# Binder Candidates Against a GreA/GreB C-Terminal Domain

The surface covered by this binder is a mixed one: a strand edge with a positive charge and an aromatic ring, a loop carrying a negative charge, and a greasy patch where another loop runs into a helix. The target is a transcription elongation factor GreA/GreB C-terminal domain-containing protein from Pseudomonadota. Proteins of this family help stalled RNA polymerase resume transcription. The binder is a 71-residue minibinder that meets the target with its first two helices. The structures and the rankings described here were all computed; none was measured in a laboratory.

Target sequence: MARASRDLRYWTQRRATAQLVEPPKAPKKVAFATRVTIKRDDGRAQTFSIVGEDEADLEKGLIAYTVPIARALLGLEVGDEAEMPGGDGEVIAIEAL

Starting binder sequence: MSARELFKDFERVIKEKAKDVSDAEHWFVLYADQLEYLRDKTDSPEEKKEAEEKYEKMVEVYERKVEELLQ

Modelled complex:
Amino acid sequence: MARASRDLRYWTQRRATAQLVEPPKAPKKVAFATRVTIKRDDGRAQTFSIVGEDEADLEKGLIAYTVPIARALLGLEVGDEAEMPGGDGEVIAIEAL
Amino acid sequence: MSARELFKDFERVIKEKAKDVSDAEHWFVLYADQLEYLRDKTDSPEEKKEAEEKYEKMVEVYERKVEELLQ
Repeated sequence: MARASRDLRYWTQRRATAQLVEPPKAPKKVAFATRVTIKRDDGRAQTFSIVGEDEADLEKGLIAYTVPIARALLGLEVGDEAEMPGGDGEVIAIEAL
Repeated sequence: MSARELFKDFERVIKEKAKDVSDAEHWFVLYADQLEYLRDKTDSPEEKKEAEEKYEKMVEVYERKVEELLQ
């Protein structure tokens, strides 16, 4: 099926990127392997680290890039409004992991 | 982790770590988000049904915790 064929191509890209070969610059966008801080409407700050599925640990704030909260955050920049499950907030910081 | 195991972990975490309503909401949203992912990921109708049942139970646990914290 076409879906399975597409999945196999992604394995190759994931392996080939070697994203840690070059020193990372400060990230502009929420992405895999970033930590994002959201300021909620009530003034509280929440921090999420976006990781792989095998690395997820909700108690430690590590969420898989596949879950709905992460999907809502991917691609946002500092100053953007995040419309997440459980409520809105503003991205106030993005850091490399 | 199964929906059943995720729910047990939620019950433990909310009891141990939710000190106010904001904490309770934080844990509920994180665990419900993961549960939704598990429901959507599986092709098993039985696992989908279990995830939906556990979601309803998570809501009940969350609402009771909120009532407790507001007292």

In the starting model, the binder's helix 1 faced Glu59, a loop residue of the target. Arg12 and Lys17 formed salt bridges with it, Val13 packed against it, and Asp9 sat close by with the same negative charge. Helix 2 covered the rest. Its Ser22 lay by the target's Arg44 and its His26 by Gln46, both on a strand, while Trp27 touched Glu59. Leu30 packed on the target's Phe48, and Tyr31 and Gln34 on Leu58. Further along, Asp33, Glu36 and Tyr37 reached the patch formed by Thr66, Val67, Pro68 and Ile69, with Tyr37 also hydrogen-bonded to Glu53. Each candidate below was built on the baseline, meaning the best design so far.

1. The first candidate carried His26→Tyr, in the binder's helix 2. It ranked better than the starting design and became the baseline. His26 had made a hydrogen bond to the target's Gln46. Tyr26 packed on Gln46 and Phe48 instead. A likely reason is that the larger aromatic ring offered more surface to this part of the strand, especially to the ring of Phe48.

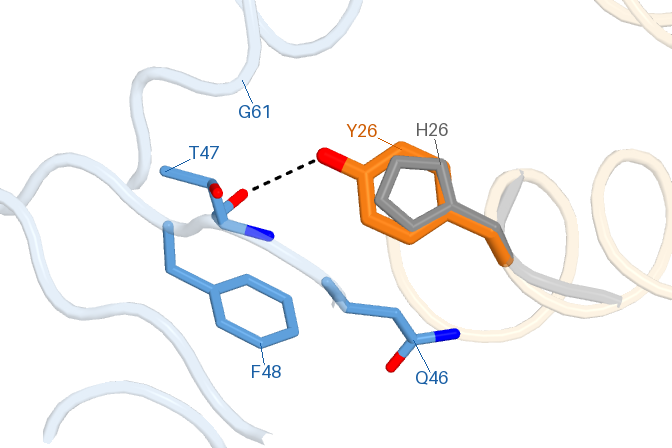
His26→Tyr beside the target's Gln46, Thr47, Phe48 and Gly61, with the old side chain in gray, the new one in orange and the target's residues in blue. Dashes in these pictures mark polar contacts in a single prediction; a bond that most other predictions lack is treated as absent in the text.

2. Next came Ser22→Asp, near the start of helix 2. The candidate ranked about level with the baseline, which stayed as it was. Ser22 had packed on the target's Arg44; Asp22 kept that packing and added a salt bridge. However, the binder's Asp20 and Asp23 both lost their own salt bridges with Arg44, and Leu30 no longer packed on Leu58. The new charge pair probably replaced existing ones rather than adding to them.

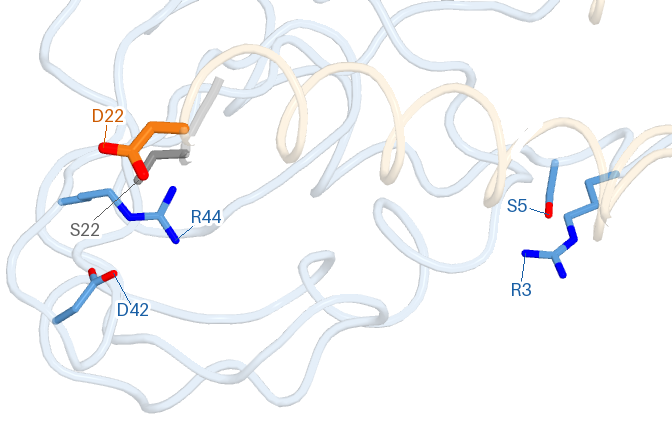
Ser22→Asp near the target's Arg3, Ser5, Asp42 and Arg44.

3. This candidate combined Val29→Asp and Asp33→Ser, both in helix 2. It ranked better, and the pair was carried forward into the baseline. Val29 had packed on the target's Gly86, whereas Asp29 made only slight contact with Arg40, Ile69 and Pro85. Asp33 had packed on Val67, Pro68 and Ile69 and hydrogen-bonded to the backbone of Ile69; Ser33 kept the hydrogen bond but packed on Ile69 alone. Nearby, Glu36 gained packing on Pro68, and Glu25 took up a salt bridge with Arg44 as Asp20 and Asp23 lost theirs. Removing a charge from beside greasy residues may have helped, but the two mutations were not tested apart, so neither can be credited.

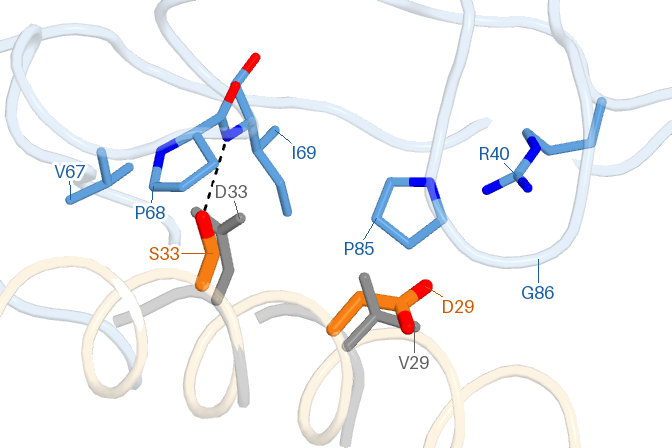
Val29→Asp and Asp33→Ser around the target's Arg40, Val67, Pro68, Ile69, Pro85 and Gly86.

4. Arg12→Glu reversed a charge in helix 1. Computed binding went down sharply, and the baseline was kept. Arg12 had formed a salt bridge with the target's Glu59, while Glu12 held no steady contact with the target. Lys17 also lost its packing and salt bridge at Glu59, and Glu25 lost its salt bridge with Arg44. The simplest inference is repulsion: two negative side chains do not belong together here.

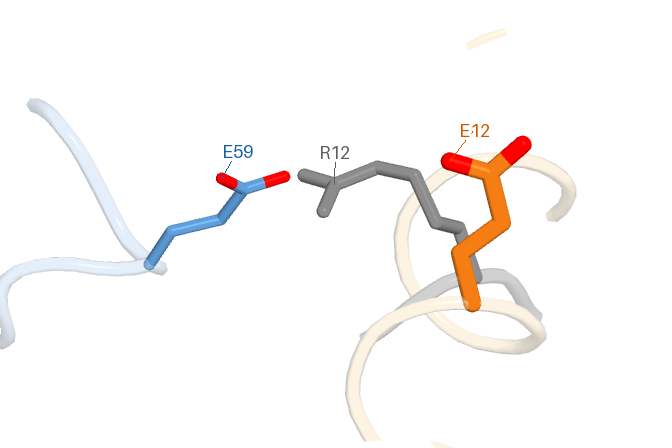
Arg12→Glu beside the target's Glu59.

5. The same position was then given a bulky aromatic residue, Arg12→Trp. This candidate ranked far worse, leaving the baseline unchanged. The model did not settle on a trustworthy placement, so no new contacts can be described. What is known is the loss: tryptophan carries no positive charge and cannot replace the salt bridge between Arg12 and Glu59, which probably contributed to the drop.

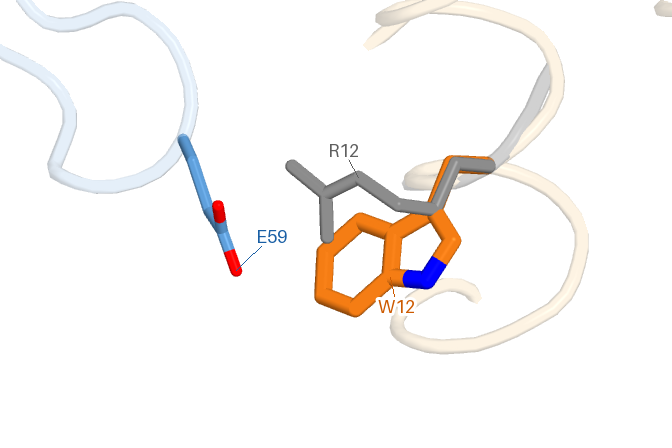
Arg12→Trp, laid onto the earlier design's pose, beside the target's Glu59.

6. One residue along helix 1, the mutation was Val13→Phe. The outcome was far worse, and the baseline stood. Val13 had packed on the target's Glu59, close to where Arg12 and Lys17 reach the same residue. No reliable pose came out for Phe13. Its ring is much larger than valine's side chain, so crowding at this point is a reasonable guess, though the prediction cannot show it.

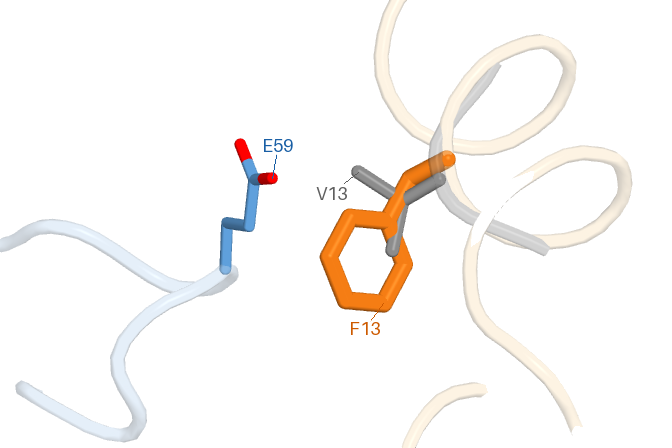
Val13→Phe, laid onto the earlier design's pose, beside the target's Glu59.

7. Tyr26→Phe removed a single hydroxyl group from helix 2. Small as that change was, the candidate ranked far worse and was not kept. In the baseline, Tyr26 packed on the target's Gln46 and Phe48 and its side chain hydrogen-bonded to the backbone of Thr47. Phe26 kept the packing but lost the hydrogen bond. Some contacts shifted elsewhere: Asp20 replaced Glu25 as the salt-bridge partner of Arg44, and Glu25 and Asp29 moved onto Gly86. The missing hydrogen bond is the likeliest cause, which suggests that a ring alone is not enough here.

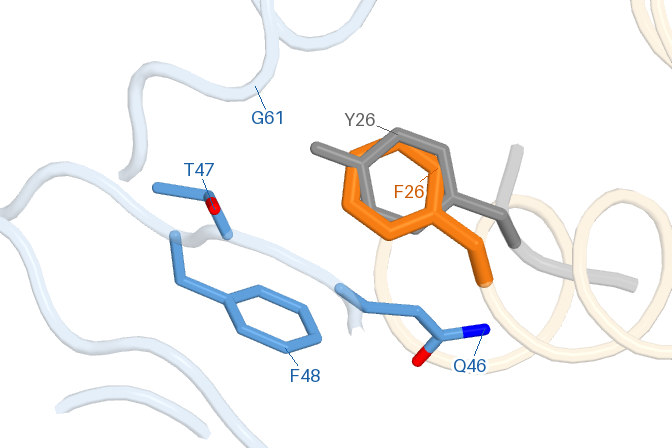
Tyr26→Phe beside the target's Gln46, Thr47, Phe48 and Gly61.

8. With Trp27→Asn, a large aromatic side chain in helix 2 gave way to a small polar one. The ranking hardly moved, and the baseline was retained. Trp27 had only grazed the target's Leu58 and Glu59, and Asn27 had no steady contact at all, so there was little to lose at the position itself. Around it, Lys17 lost its contacts with Glu59 and Glu25 its salt bridge with Arg44, while Asp20 gained one with Arg44 and Ser22 gained hydrogen bonds to Asp42 and, through its own backbone, to Gln46. These gains and losses may have offset each other.

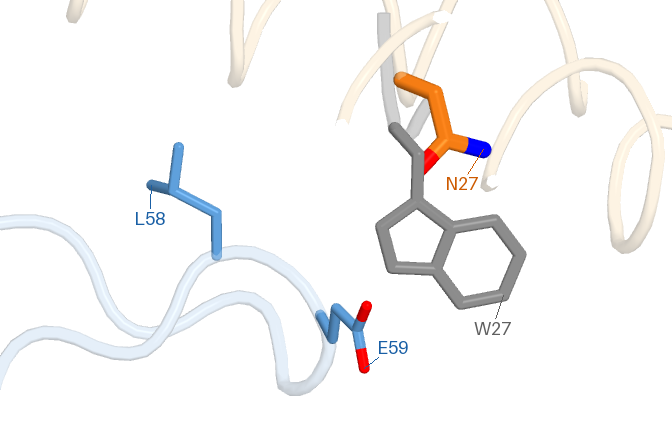
Trp27→Asn near the target's Leu58 and Glu59.

9. Two tyrosines of helix 2 were changed together, Tyr31→Met and Tyr37→Phe. Computed binding went down by a large margin, so the baseline did not change. Tyr31 had packed on the target's Leu58. Tyr37 had packed on Thr66 and Val67 and hydrogen-bonded to Glu53, a bond that phenylalanine cannot make. With no dependable pose for the candidate, and both residues altered at once, the blame cannot be divided between them.

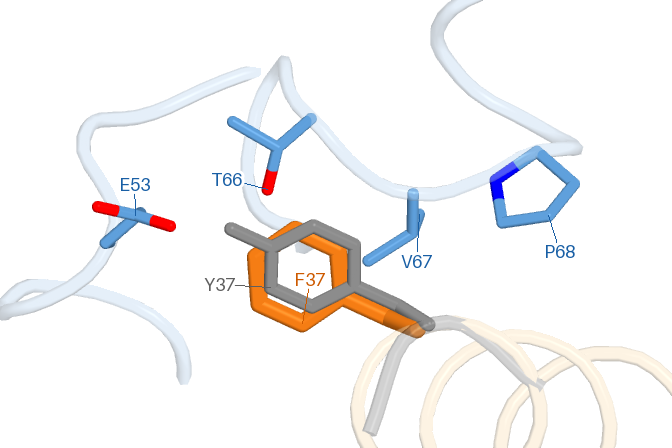
Tyr37→Phe, laid onto the earlier design's pose, near the target's Glu53, Thr66, Val67 and Pro68.

10. Position 27 was tried again, now as Trp27→Phe. This candidate ranked far better and became the baseline. Where Trp27 had only grazed Leu58 and Glu59, Phe27 packed on Glu59, and the neighboring Leu30 gained packing on Leu58. It seems that a smaller aromatic ring fits this spot better than tryptophan's, while still giving the contact that asparagine lacked. The size of the gain is more than these two contacts plainly explain.

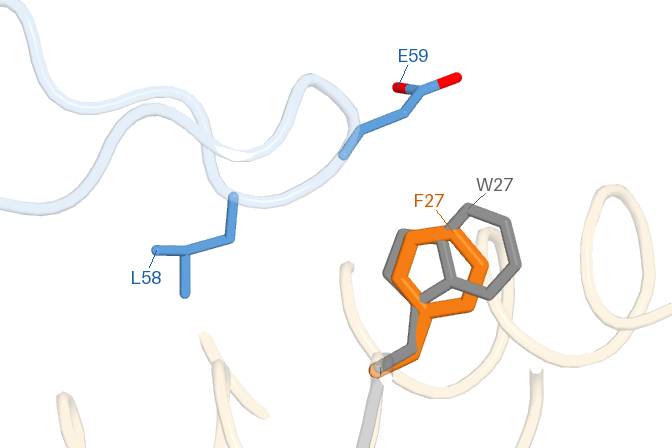
Trp27→Phe beside the target's Leu58 and Glu59.

11. Lys17→Met, in helix 1, exchanged a charged chain for an uncharged one of roughly similar length. The candidate ranked far worse, and the baseline remained. Lys17 had both packed on the target's Glu59 and formed a salt bridge with it. Methionine could in principle keep some packing but not the salt bridge, so the lost charge is the probable reason. The pose was too uncertain to show where Met17 went.

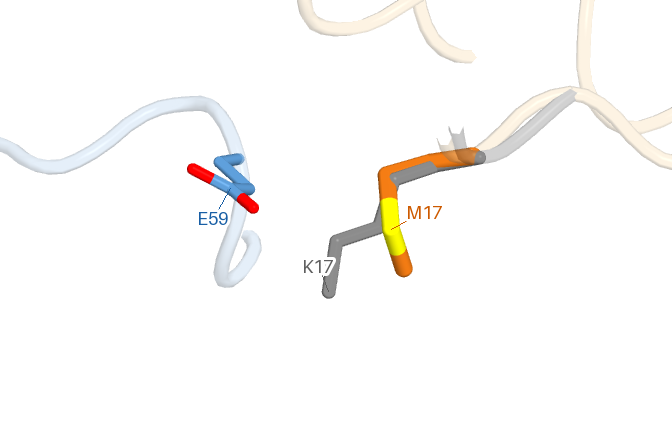
Lys17→Met, laid onto the earlier design's pose, beside the target's Glu59.

12. Two tryptophans entered helix 2 together, Ser22→Trp and Tyr31→Trp. The result ranked worse, though not by a wide margin, and the baseline was kept. The new residues did make contacts: Trp22 packed on the target's Arg44 and hydrogen-bonded to Asp42, and Trp31 packed on Leu58 and Glu59. Meanwhile Lys17 and Phe27 both lost their packing on Glu59. The added bulk may have displaced them, but which tryptophan was responsible is unknown.

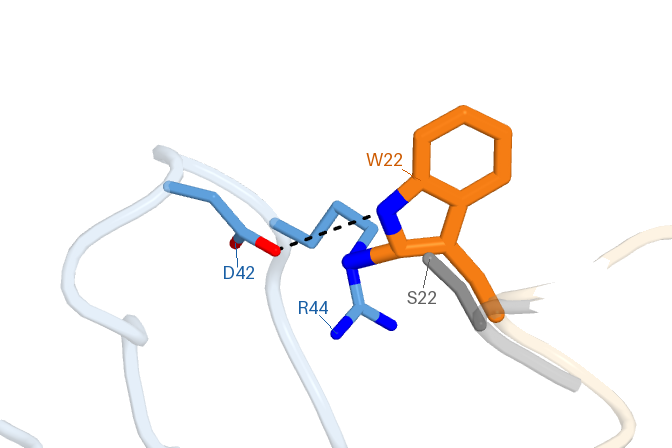
Ser22→Trp near the target's Asp42 and Arg44.

13. Leu30→Gln and Tyr31→Met changed neighboring residues in helix 2. The candidate fell far below the baseline, which stood. Leu30 had packed on the target's Phe48 and Leu58, and Tyr31 on Leu58. A polar glutamine suits such greasy neighbors poorly, which may be part of the reason. Still, the mutations came as a pair and no reliable pose was obtained, so their shares remain open.

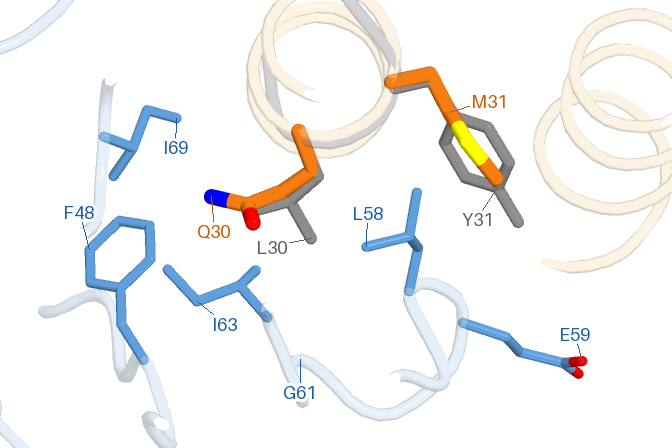
Leu30→Gln and Tyr31→Met, laid onto the earlier design's pose, around the target's Phe48, Leu58, Glu59, Gly61, Ile63 and Ile69.

14. Here Arg12→Gly in helix 1 was joined to Gln34→Arg in helix 2. Computed binding dropped steeply, and the baseline was left alone. Glycine has no side chain with which to replace the salt bridge between Arg12 and Glu59, and both earlier replacements of Arg12 had also ranked far worse, so that loss probably mattered. Gln34 had packed on the target's Leu58; the effect of arginine there cannot be separated out, and the pose was not dependable.

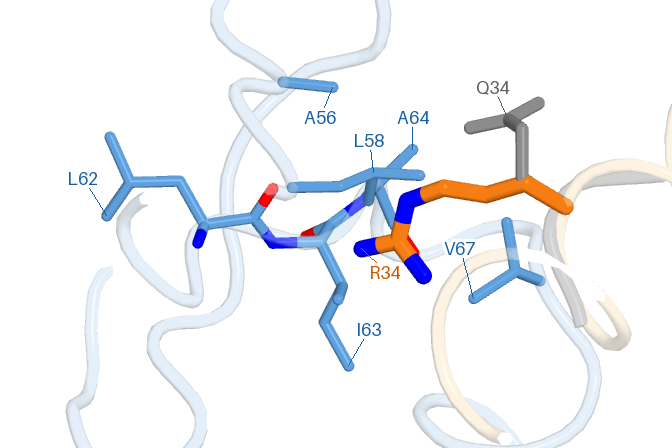
Gln34→Arg, laid onto the earlier design's pose, near the target's Ala56, Leu58, Leu62, Ile63, Ala64 and Val67.

15. Val13→Glu and Gln34→Met were tested together. This candidate, too, ranked far worse, and the baseline carried on. Val13 packed on the target's Glu59, so glutamate would have put like charges near each other, a plausible source of trouble. Gln34 packed on Leu58, and whether methionine helped or hurt there is hidden by the pairing. The prediction gave no firm placement for either new side chain.

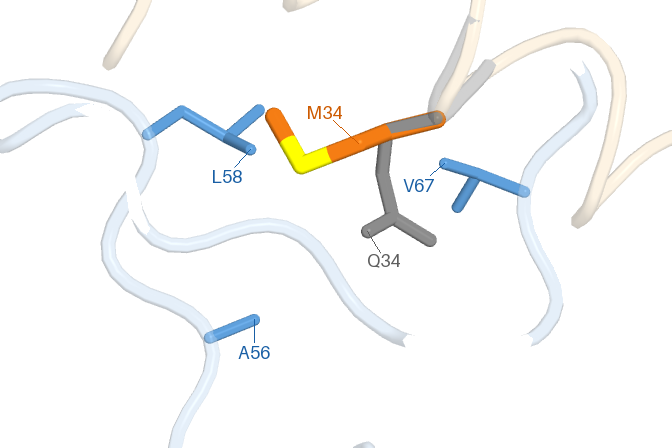
Gln34→Met, laid onto the earlier design's pose, near the target's Ala56, Leu58 and Val67.

16. Tyr31→Met now stood alone. It ranked far worse, and the baseline was unchanged. This isolated what the earlier pairs could not: in the current baseline, losing Tyr31 is enough for a large drop. Tyr31 packed on the target's Leu58, and methionine, though also greasy, has no aromatic ring, which may be what the position needs. The new pose was again unreliable, so the contacts do not settle the matter.

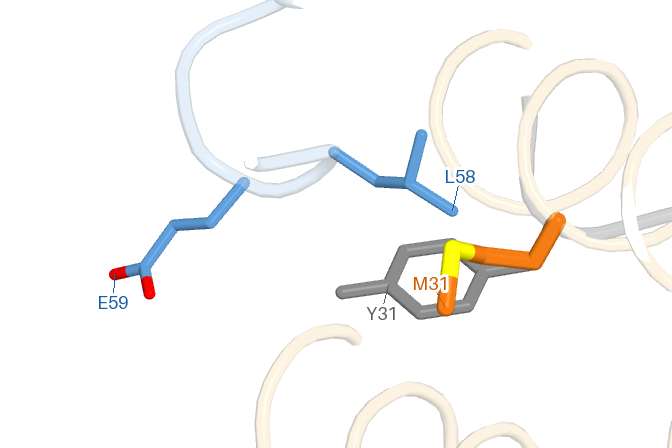
Tyr31→Met, laid onto the earlier design's pose, beside the target's Leu58 and Glu59.

17. The last candidate paired Leu30→Tyr with Ser33→Gly in helix 2. It ranked far worse, and the baseline was not replaced. The binder settled in a different pose. Leu30 had packed on the target's Phe48 and Leu58, whereas Tyr30 packed on Leu58 and Ile69. Ser33 had packed on Val67 and Ile69 and hydrogen-bonded to the backbone of Ile69; Gly33, with no side chain to do either, merely brushed Pro85 and Gly86. That loss may have contributed, but the pair was not separated.

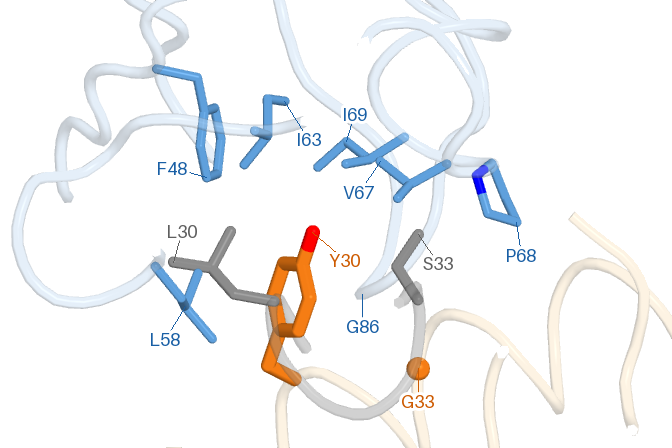
Leu30→Tyr and Ser33→Gly around the target's Phe48, Leu58, Ile63, Val67, Pro68, Ile69 and Gly86.

The best design overall was therefore the baseline set by Trp27→Phe. It differs from the start by His26→Tyr, Trp27→Phe, Val29→Asp and Asp33→Ser, and it ranked far better than the starting design, with a confidently predicted interface.

Final binder sequence: MSARELFKDFERVIKEKAKDVSDAEYFFDLYASQLEYLRDKTDSPEEKKEAEEKYEKMVEVYERKVEELLQ

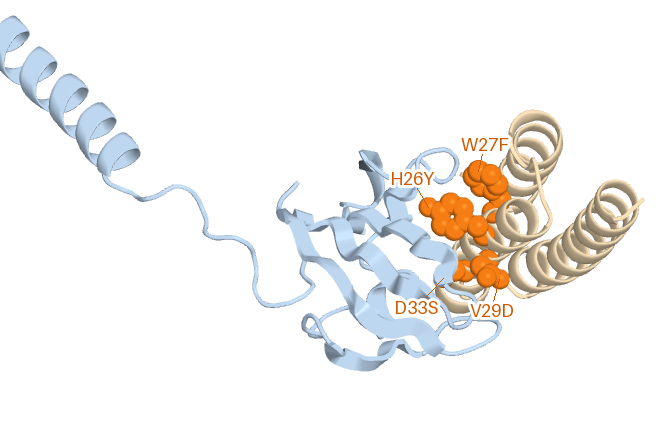
The whole final complex, with the target in pale blue, the binder in pale orange and the side chains that differ from the start as orange spheres.

What does this target want from a binder? Around its Glu59, the predictions favor positive charge from helix 1. Arg12 and Lys17 both form salt bridges there, and every replacement tried at either position ranked far worse, although glycine at 12 was tested only in a pair. Between them, a compact, uncharged Val13 is favored: phenylalanine alone ranked far worse, as did glutamate in a pair.

Along the target's strand, position 26 favors tyrosine, which combines a ring for Gln46 and Phe48 with a hydroxyl that can hydrogen-bond to the backbone of Thr47. Histidine and phenylalanine both ranked lower. Position 27 favors phenylalanine over tryptophan or asparagine. Near Arg44, negative charge from Glu25 fits, but more is not clearly better, since Asp22 brought no gain.

Over Leu58, the predictions favor an aromatic Tyr31; methionine is best avoided, and tryptophan ranked worse in its one paired test. Leu30 suits the greasy ground between Phe48 and Leu58, though its replacements were only ever tested in pairs. Ser33, small and able to hydrogen-bond to the backbone of Ile69, looks suitable beside Val67 and Ile69, with the same caution. Gln34 and Tyr37 also remain sensible to keep, but their own contributions were never isolated.